Swapping residues in an antibody Fv against a staphylococcal DUF1798 protein

The target is a DUF1798 domain-containing protein from Staphylococcus: MDTMLINDLINELHTIEDRYNIVKNSETNYDFYEVVYPYSQAIDTKLENLIKLKPQIIQLSYMNANKFDLLIKSYKELSVDCHFYRTSKKLFNEKLKAVNYDLNYIYQTIEG

The starting Fv, with each chain numbered sequentially, is: VH: QVQLQESGAEVMKPGASVKISCKATGYTFTDQNIEWMKQRPGGGLEYIGEINPDVGRTYYNEKFKGKATFTADTSSNTAYMQLSSLTSEDSAVYYCARPYRDLFYWGQGTTLTVSS VL: DIELTQSPATLSVTPGDSVSLSCRASQSLRKFLHWYQQKSHEPPRLLIKYAKELESGIPSRFSGSGSGTDFTLSINSVETEDFGMYFCGQGRKRSVTFGGGTKLEIK

Predicted complex (target, then binder):
């Protein structure tokens, strides 16, 4: 199972969080077609590779199909929503923490 | 289903104050800001500002500083806008809205008429 | 603030006509321009997002074009339900702005 992909996605959450902090401080949204869309497309490509690992990931003790699908959905939402000033700080932070927890669980359980 | 339900139409005299309500249902009230818009007769729309109902933080467009005051009551899931020192220029439809990214989803509006 | 100037103020047309509505921004929005329809006694309804992306449930006779400072909403073969007000709006900055609107009315 490709633990480098999972670690890459964990590290990418720092970029997502940094973009959110920038947009909240600047009070100006990122350019959608020059920044948001290319970024979200790059993330979607990484997530498509993670989806290929779904059958293996859902066999882990604290994973299941619903939790995995929510992980993917939440990551996709974060990759877009981090670029908008009006994204709720409360919801963004809750989602970021949940995604980070799930990815670290998967990474650590596979690394063993 | 997300809904923003505003209070009914108001007829006020110049110099008075009015408080317009916006009740949110179908989502967790403290999760999203409430945005406020003004629409004058003839159709022009203006952004008034916003409130974060979780912490009570407000932002006002410069044109409306001193005119509009936002509050929120988390126990009733209701946001309020008070307009002070009313003049005929305040006659308009006032909308609350819920943001989604850089878009807005609107309440039904409250018509305010200020006449002597 | 970013000013949005719509023209014309009023368009009088017959159902079946095709029309174009203009929105000009005082500074570049790239594609951060949205179009709204508002019928009498109703709140605005989103039609077009990001200059050209049709909102779900909006008829294909509506289309948007432009970027930067000049944007166009087109209605191909106007239907009777299309009469009303049309606004452009931008939400790039915290202080959002809207155009003055174009009234589409029956001739």
């Amino acid at each position: 199972m490709d633990t480098m992909l999972i670690n890459d996605l964990i590290n990418e959450l720092h970029t997502i969080e940094d973009r959110y902090n920038i947009v909240k401080n600047s009070e100006t949204n990122y350019d959608f077609y020059e920044v948001v869309y290319p970024y979200s497309q790059a993330i979607d490509t990484k997530l498509e590779n993670l989806i290929k690992l779904k059958p293996q990931i859902i066999q882990l003790s604290y994973m299941n199909a619903n939790k995995f699908d929510l992980l993917i959905k939440s990551y996709k939402e974060l990759s877009v929503d981090c670029h908008f000033y009006r994204t709720s700080k409360k919801l963004f932070n809750e989602k970021l923490k949940a995604v980070n927890y799930d990815l670290n669980y998967i990474y650590q359980t596979i690394e063993g | 289903q997300v809904q923003l339900q505003e209070s009914g139409a108001e007829v006020m005299k110049p110099g008075a104050s009015v408080k317009i309500s916006c009740k949110a249902t179908g989502y967790t009230f403290t999760d999203q800001n409430i945005e406020w818009m003004k629409q004058r007769p003839g159709g022009g729309l203006e952004y008034i500002g916003e409130i974060n109902p979780d912490v009570g933080r407000t932002y006002y467009n410069e044109k409306f500083k001193g005119k509009a005051t936002f509050t929120a009551d988390t126990s009733s899931n209701t946001a309020y806008m008070q307009l002070s020192s009313l003049t005929s220029e305040d006659s308009a439809v006032y909308y609350c809205a819920r943001p989604y990214r850089d878009l807005f989803y609107w309440g039904q509006g409250t018509t305010l008429t200020v006449s002597s | 603030d970013i000013e949005l100037t719509q023209s014309p103020a009023t368009l009088s047309v017959t159902p079946g006509d095709s029309v174009s509505l203009s929105c000009r921004a005082s500074q570049s929005l790239r594609k951060f321009l949205h179009w709204y329809q508002q019928k009498s006694h109703e709140p605005p309804r989103l039609l077009i997002k990001y200059a050209k992306e049709l909102e779900s449930g909006i008829p294909s006779r509506f289309s948007g074009s432009g970027s930067g400072t000049d944007f166009t909403l087109s209605i191909n073969s106007v239907e009777t339900e299309d009469f009303g007000m049309y606004f452009c709006g931008q939400g790039r900055k915290r202080s959002v702005t809207f155009g003055g609107g174009t009234k589409l009315e029956i001739k």

Nothing here has been measured, and all structures and effects on binding are computed predictions.

With VL R94S, in CDR-L3, the predicted association with the target seems to deteriorate relative to the starting Fv, our first reference. The arginine forms a salt bridge with target E27, hydrogen-bonds to target Y85 and lies against both, with further hydrogen bonds involving the backbone at target E27 and R86. Serine has neither the reach nor the charge to do the same side-chain work, which probably explains the loss, though the variant yields no reliable pose to confirm it. The reference stays.

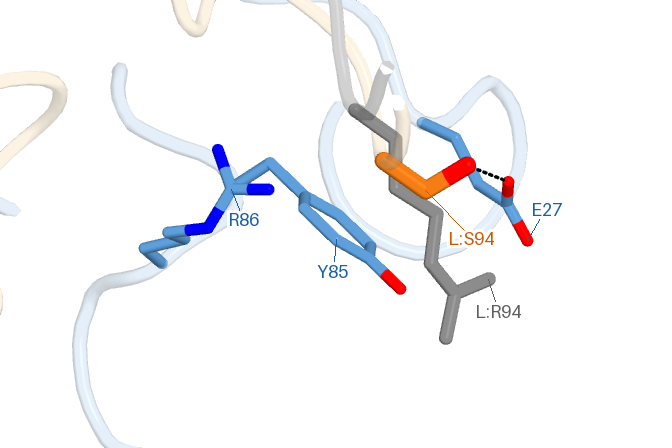
VL R94S beside target E27, Y85 and R86, with the old side chain in gray, the new one in orange and target residues in blue. Throughout, dashed lines are the polar contacts of just the one model drawn; a bond that most other predictions lack is treated as absent in the text.

The next design pairs VL R30S with VL K52F, and its predicted effect on binding is favorable. In CDR-L1, R30 rests against target D31 and E34 and forms a salt bridge with E34; serine gives that up for a hydrogen bond to target D31. In CDR-L2, K52 has no lasting contact, whereas phenylalanine leans on target Y33. An aromatic partner for that tyrosine may help, but the swaps arrive together and neither can take the credit alone. Both carry forward into the new reference.

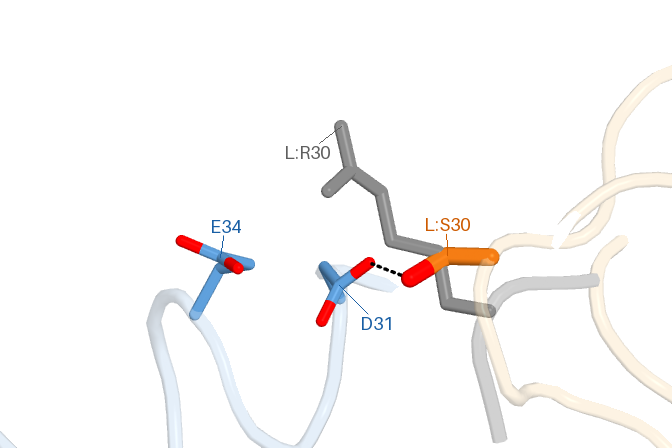
VL R30S beside target D31 and E34.

Modeled next are VH R101Q and VL Y50A, which together appear to impair binding. R101, in CDR-H3, lays its long side chain against target V80 and F84 and pairs its charge with target D81. Y50, in CDR-L2, sits against the rings of target F32 and Y33. Glutamine removes the charge and alanine removes the ring, so either could be responsible, and there is no dependable pose to settle the matter. Neither is kept.

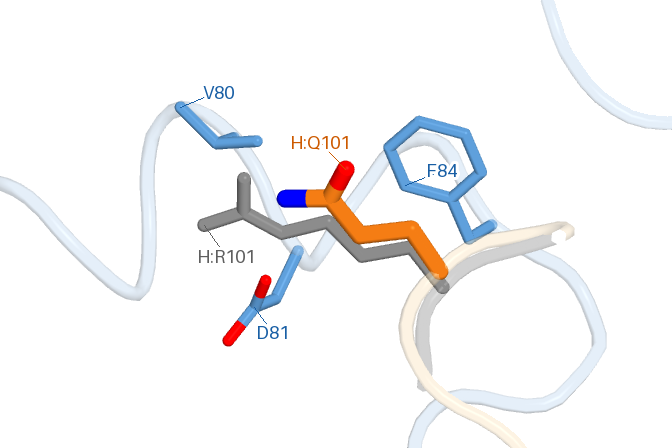
VH R101Q beside target V80, D81 and F84.

Once VL R94W is made, the predicted interaction with the target is severely undermined. Tryptophan offers plenty of surface, but it is rigid and uncharged and cannot replace the arginine's salt bridge to target E27. The variant cannot be placed on the target with confidence. Taken with the serine result, this suggests that the position needs arginine's chemistry and that bulk is no substitute. R94 stays.

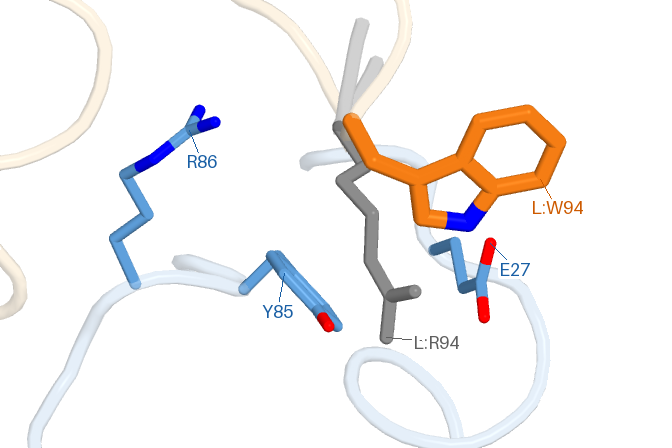
VL R94W, laid onto the earlier design's pose, beside target E27, Y85 and R86.

The design carrying VH P99T and VL R94K is predicted to be strongly affinity-lowering. P99, in CDR-H3, presses against target R86, and threonine may alter both that fit and the shape of the loop. Lysine keeps the positive charge at VL position 94 but lacks the flat guanidinium group that lets arginine hydrogen-bond in several directions, as between target E27 and Y85. With no trustworthy pose and the swaps made together, we cannot say that lysine alone causes the drop. Both are discarded.

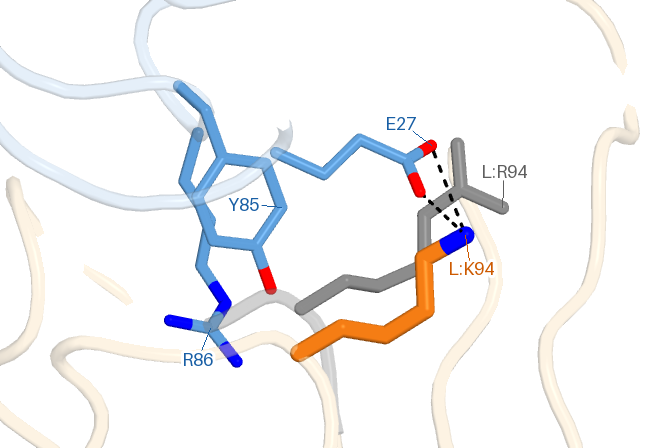
VL R94K beside target E27, Y85 and R86.

The computed binding call for VH D54E, in CDR-H2, is essentially no change. Aspartate only grazes target K90, while the longer glutamate reaches far enough to rest against it, without forming a salt bridge. Meanwhile VH T30 loses its hydrogen bond to the same lysine. The changes may offset each other, or contacts with K90 may simply count for little. The reference keeps D54.

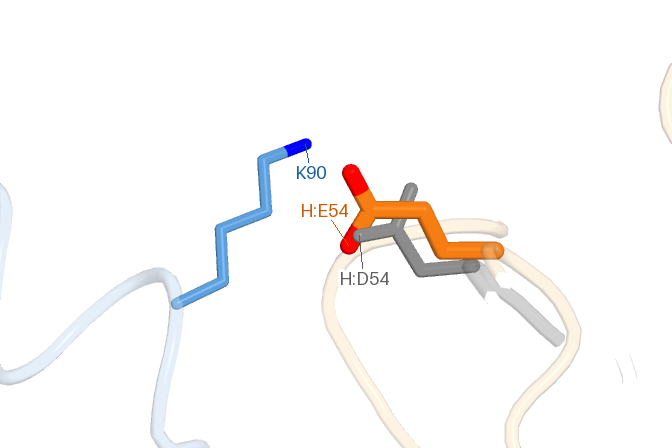
VH D54E beside target K90.

With VL Y50F, the modeled association seems to weaken. The swap removes only a hydroxyl, and the ring still lies against target F32 and Y33. Elsewhere, VH F104 loses contact with target R86, which could reflect a small shift in how the Fv sits. The local contacts do not explain the result, but it warns that even a conservative swap can carry a cost. Y50 is retained.

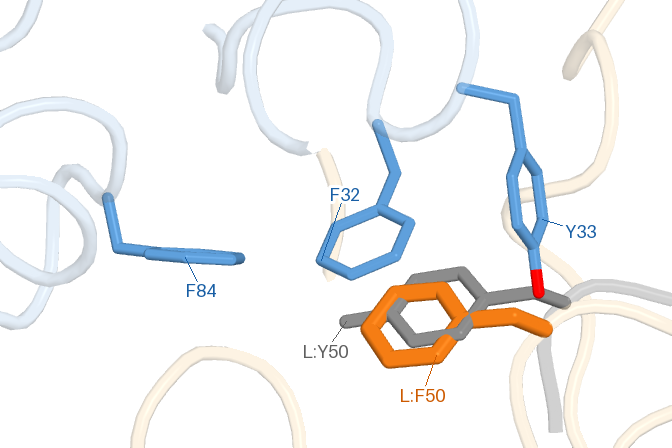
VL Y50F beside target F32, Y33 and F84.

For VL K93F, in CDR-L3, the predicted effect on binding is neutral. The lysine merely brushes target E27, T28 and R86. Phenylalanine settles against T28 and the position gains a backbone-mediated hydrogen bond with R86, while VH E35 loses its close packing on R86 but keeps the salt bridge. New contacts at the swapped residue need not add up to a better interface, and the swap is not adopted.

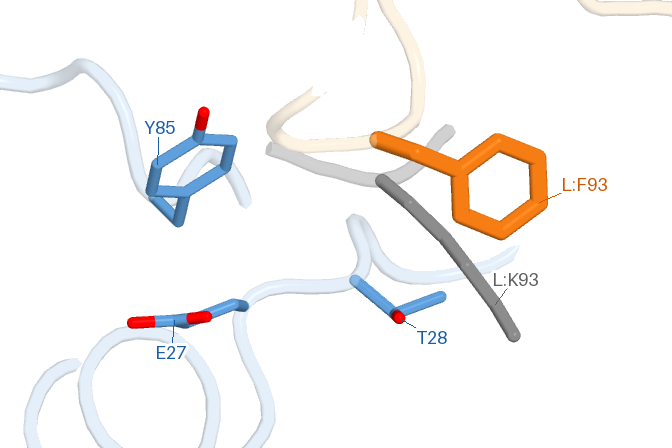
VL K93F beside target E27, T28 and Y85.

The following design models VH E35I, in CDR-H1, and it appears to impair binding. Glutamate joins VH E50 and VH Y47 in a polar cluster around target R86. Isoleucine still touches that arginine but cannot form the salt bridge, and the hydrogen bond from Y47 goes too. VH T30 and VH D31 also lose their bonds to target K90. New hydrogen bonds from VH D102 and VL R92 to target N29, and contact between VL K93 and target T28, do not make up the difference. The likely lesson is that an enclosed positive charge needs its negative partners. E35 stays.

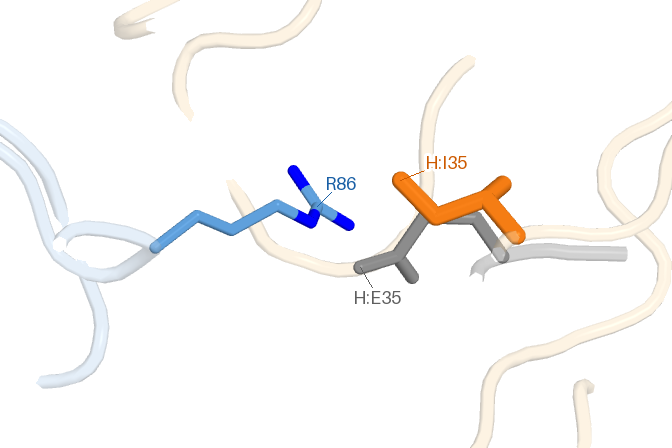
VH E35I beside target R86.

Once VL K93R is made, the predicted interaction remains about as it is in the reference. Like lysine, arginine only skims target E27, T28 and R86. Since lysine, phenylalanine and arginine fare alike here, this side chain seems to contribute little, in sharp contrast to its neighbor VL R94. The reference is unchanged.

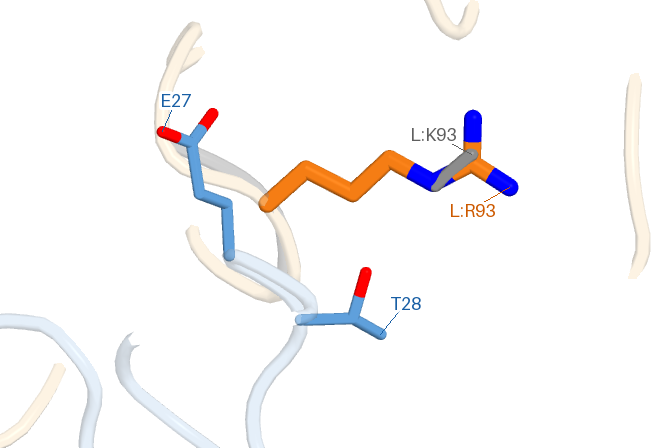
VL K93R beside target E27 and T28.

The variant VL R92K, also in CDR-L3, is predicted to be affinity-enhancing. Both residues make a main-chain hydrogen bond with the main chain of target N29. Lysine also nestles against target T28, a contact that arginine makes in the starting Fv but not in the current reference. The slimmer tip may fit this loop more easily while preserving the charge. VH T30 again loses its hydrogen bond to target K90, so that bond looks dispensable. This design becomes the reference.

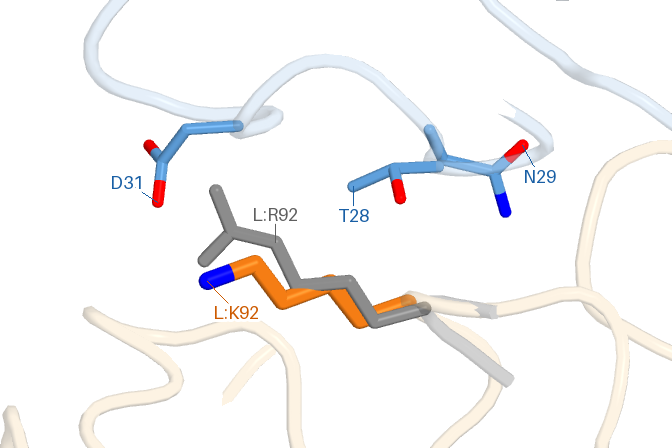
VL R92K beside target T28, N29 and D31.

The computed binding call for VL G91R is a large loss. This CDR-L3 glycine hydrogen-bonds to target N29 through its backbone, and having no side chain lets it approach closely. Arginine probably crowds the interface and may bring positive charge near target R86, although no convincing pose emerges to show this. G91 is kept.

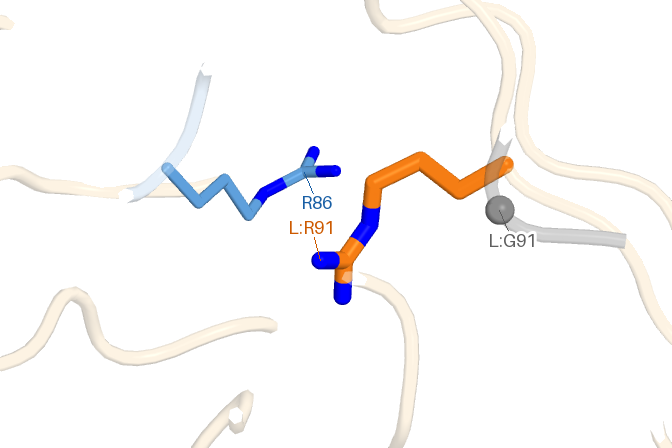
VL G91R, laid onto the earlier design's pose, beside target R86.

With VH D54S and VL L29V together, the predicted association seems to decline. Serine loses the faint contact that VH D54 has with target K90, along with the negative charge. At VL position 29, in CDR-L1, neither leucine nor valine touches the target consistently. Weaker attraction to K90 or altered support for the loop could be involved, but the contacts offer no clear explanation. Both swaps are dropped.

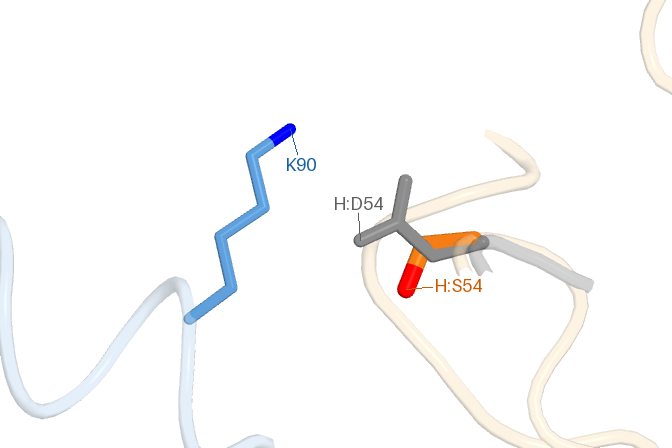
VH D54S beside target K90.

For VH E35Y combined with VL F52I, the predicted effect on binding is unfavorable. Tyrosine touches and hydrogen-bonds to target R86, but the salt bridge from E35 is gone, as are the VH E50 salt bridge and VH Y47 hydrogen bond to that arginine. VH D31 leaves target L91 and comes near the like charge of target E94, while VH T30 regains its bond to target K90 and VL G91 gains a backbone bond with R86. VL F52 has no stable contact in this reference, and isoleucine only brushes target Y33. Disruption around R86 is the more plausible cause, since it echoes VH E35I, but the swaps are not separated. The reference stands.

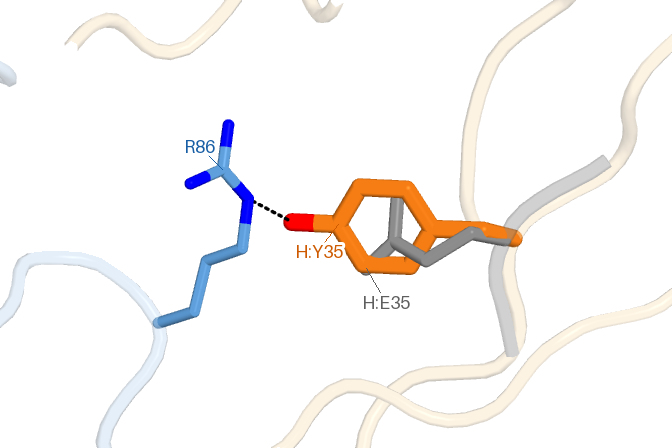
VH E35Y beside target R86.

What is modeled next is VL F32D, in CDR-L1, and it appears to enhance binding greatly. The phenylalanine rests against target N29 and D31. Aspartate instead hydrogen-bonds to the backbone of target F32, though it also sits close to the negative charge of target D31. Around it, VL K92 gains a salt bridge with target D31, and VL S30 trades its hydrogen bond to that residue for close packing. A reasonable reading is that a small polar side chain suits this loop better than a ring, with the lysine easing the repulsion between the aspartates. The swap is kept.

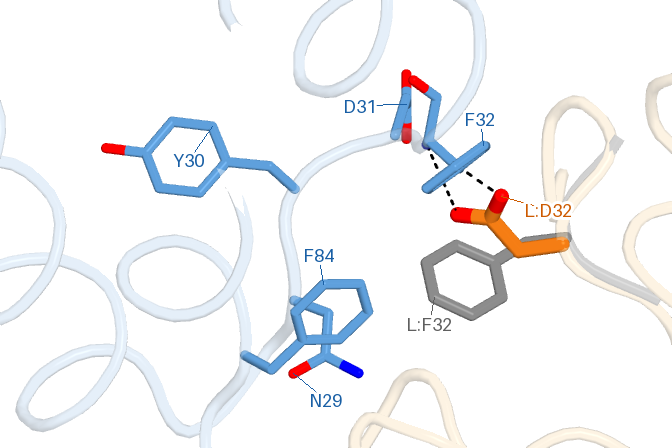
VL F32D beside target N29, Y30, D31, F32 and F84.

This design is the best overall, with predicted binding far better than the starting Fv and a confidently modeled interface. It leaves VH untouched and carries VL R30S, F32D, K52F and R92K.

Its sequence is: VH: QVQLQESGAEVMKPGASVKISCKATGYTFTDQNIEWMKQRPGGGLEYIGEINPDVGRTYYNEKFKGKATFTADTSSNTAYMQLSSLTSEDSAVYYCARPYRDLFYWGQGTTLTVSS VL: DIELTQSPATLSVTPGDSVSLSCRASQSLSKDLHWYQQKSHEPPRLLIKYAFELESGIPSRFSGSGSGTDFTLSINSVETEDFGMYFCGQGKKRSVTFGGGTKLEIK

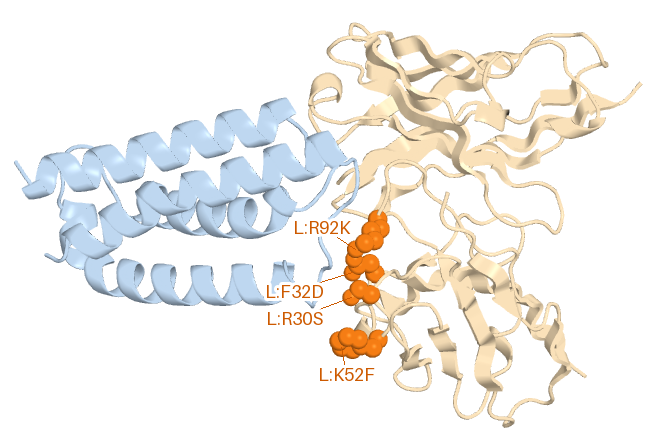
The final complex, with the target in pale blue, the Fv in pale orange and side chains that differ from the start as orange spheres.

The predictions favor a binder that surrounds target R86 with acidic and hydrogen-bonding side chains, here VH E35, E50 and Y47, with VH P99 alongside. They favor arginine at VL 94 to span target E27 and Y85. The arginine at VH 101, facing target V80, D81 and F84, also looks worth keeping, although it is only changed as part of a pair. Along the target loop from T28 to Y33, the preferred arrangement is glycine at VL 91, lysine at VL 92, aspartate at VL 32 and tyrosine at VL 50. Serine at VL 30 and phenylalanine at VL 52 are favored as a pair.

The predictions disfavor removing the charge at VH 35, replacing VL R94, adding bulk at VL 91 and taking the hydroxyl from VL Y50. The swaps tried at VL 93, and a longer acid reaching toward target K90, offer little. A nearby like charge need not rule out a swap, at least where it brings a hydrogen bond to the target's backbone and has a positive neighbor to balance it.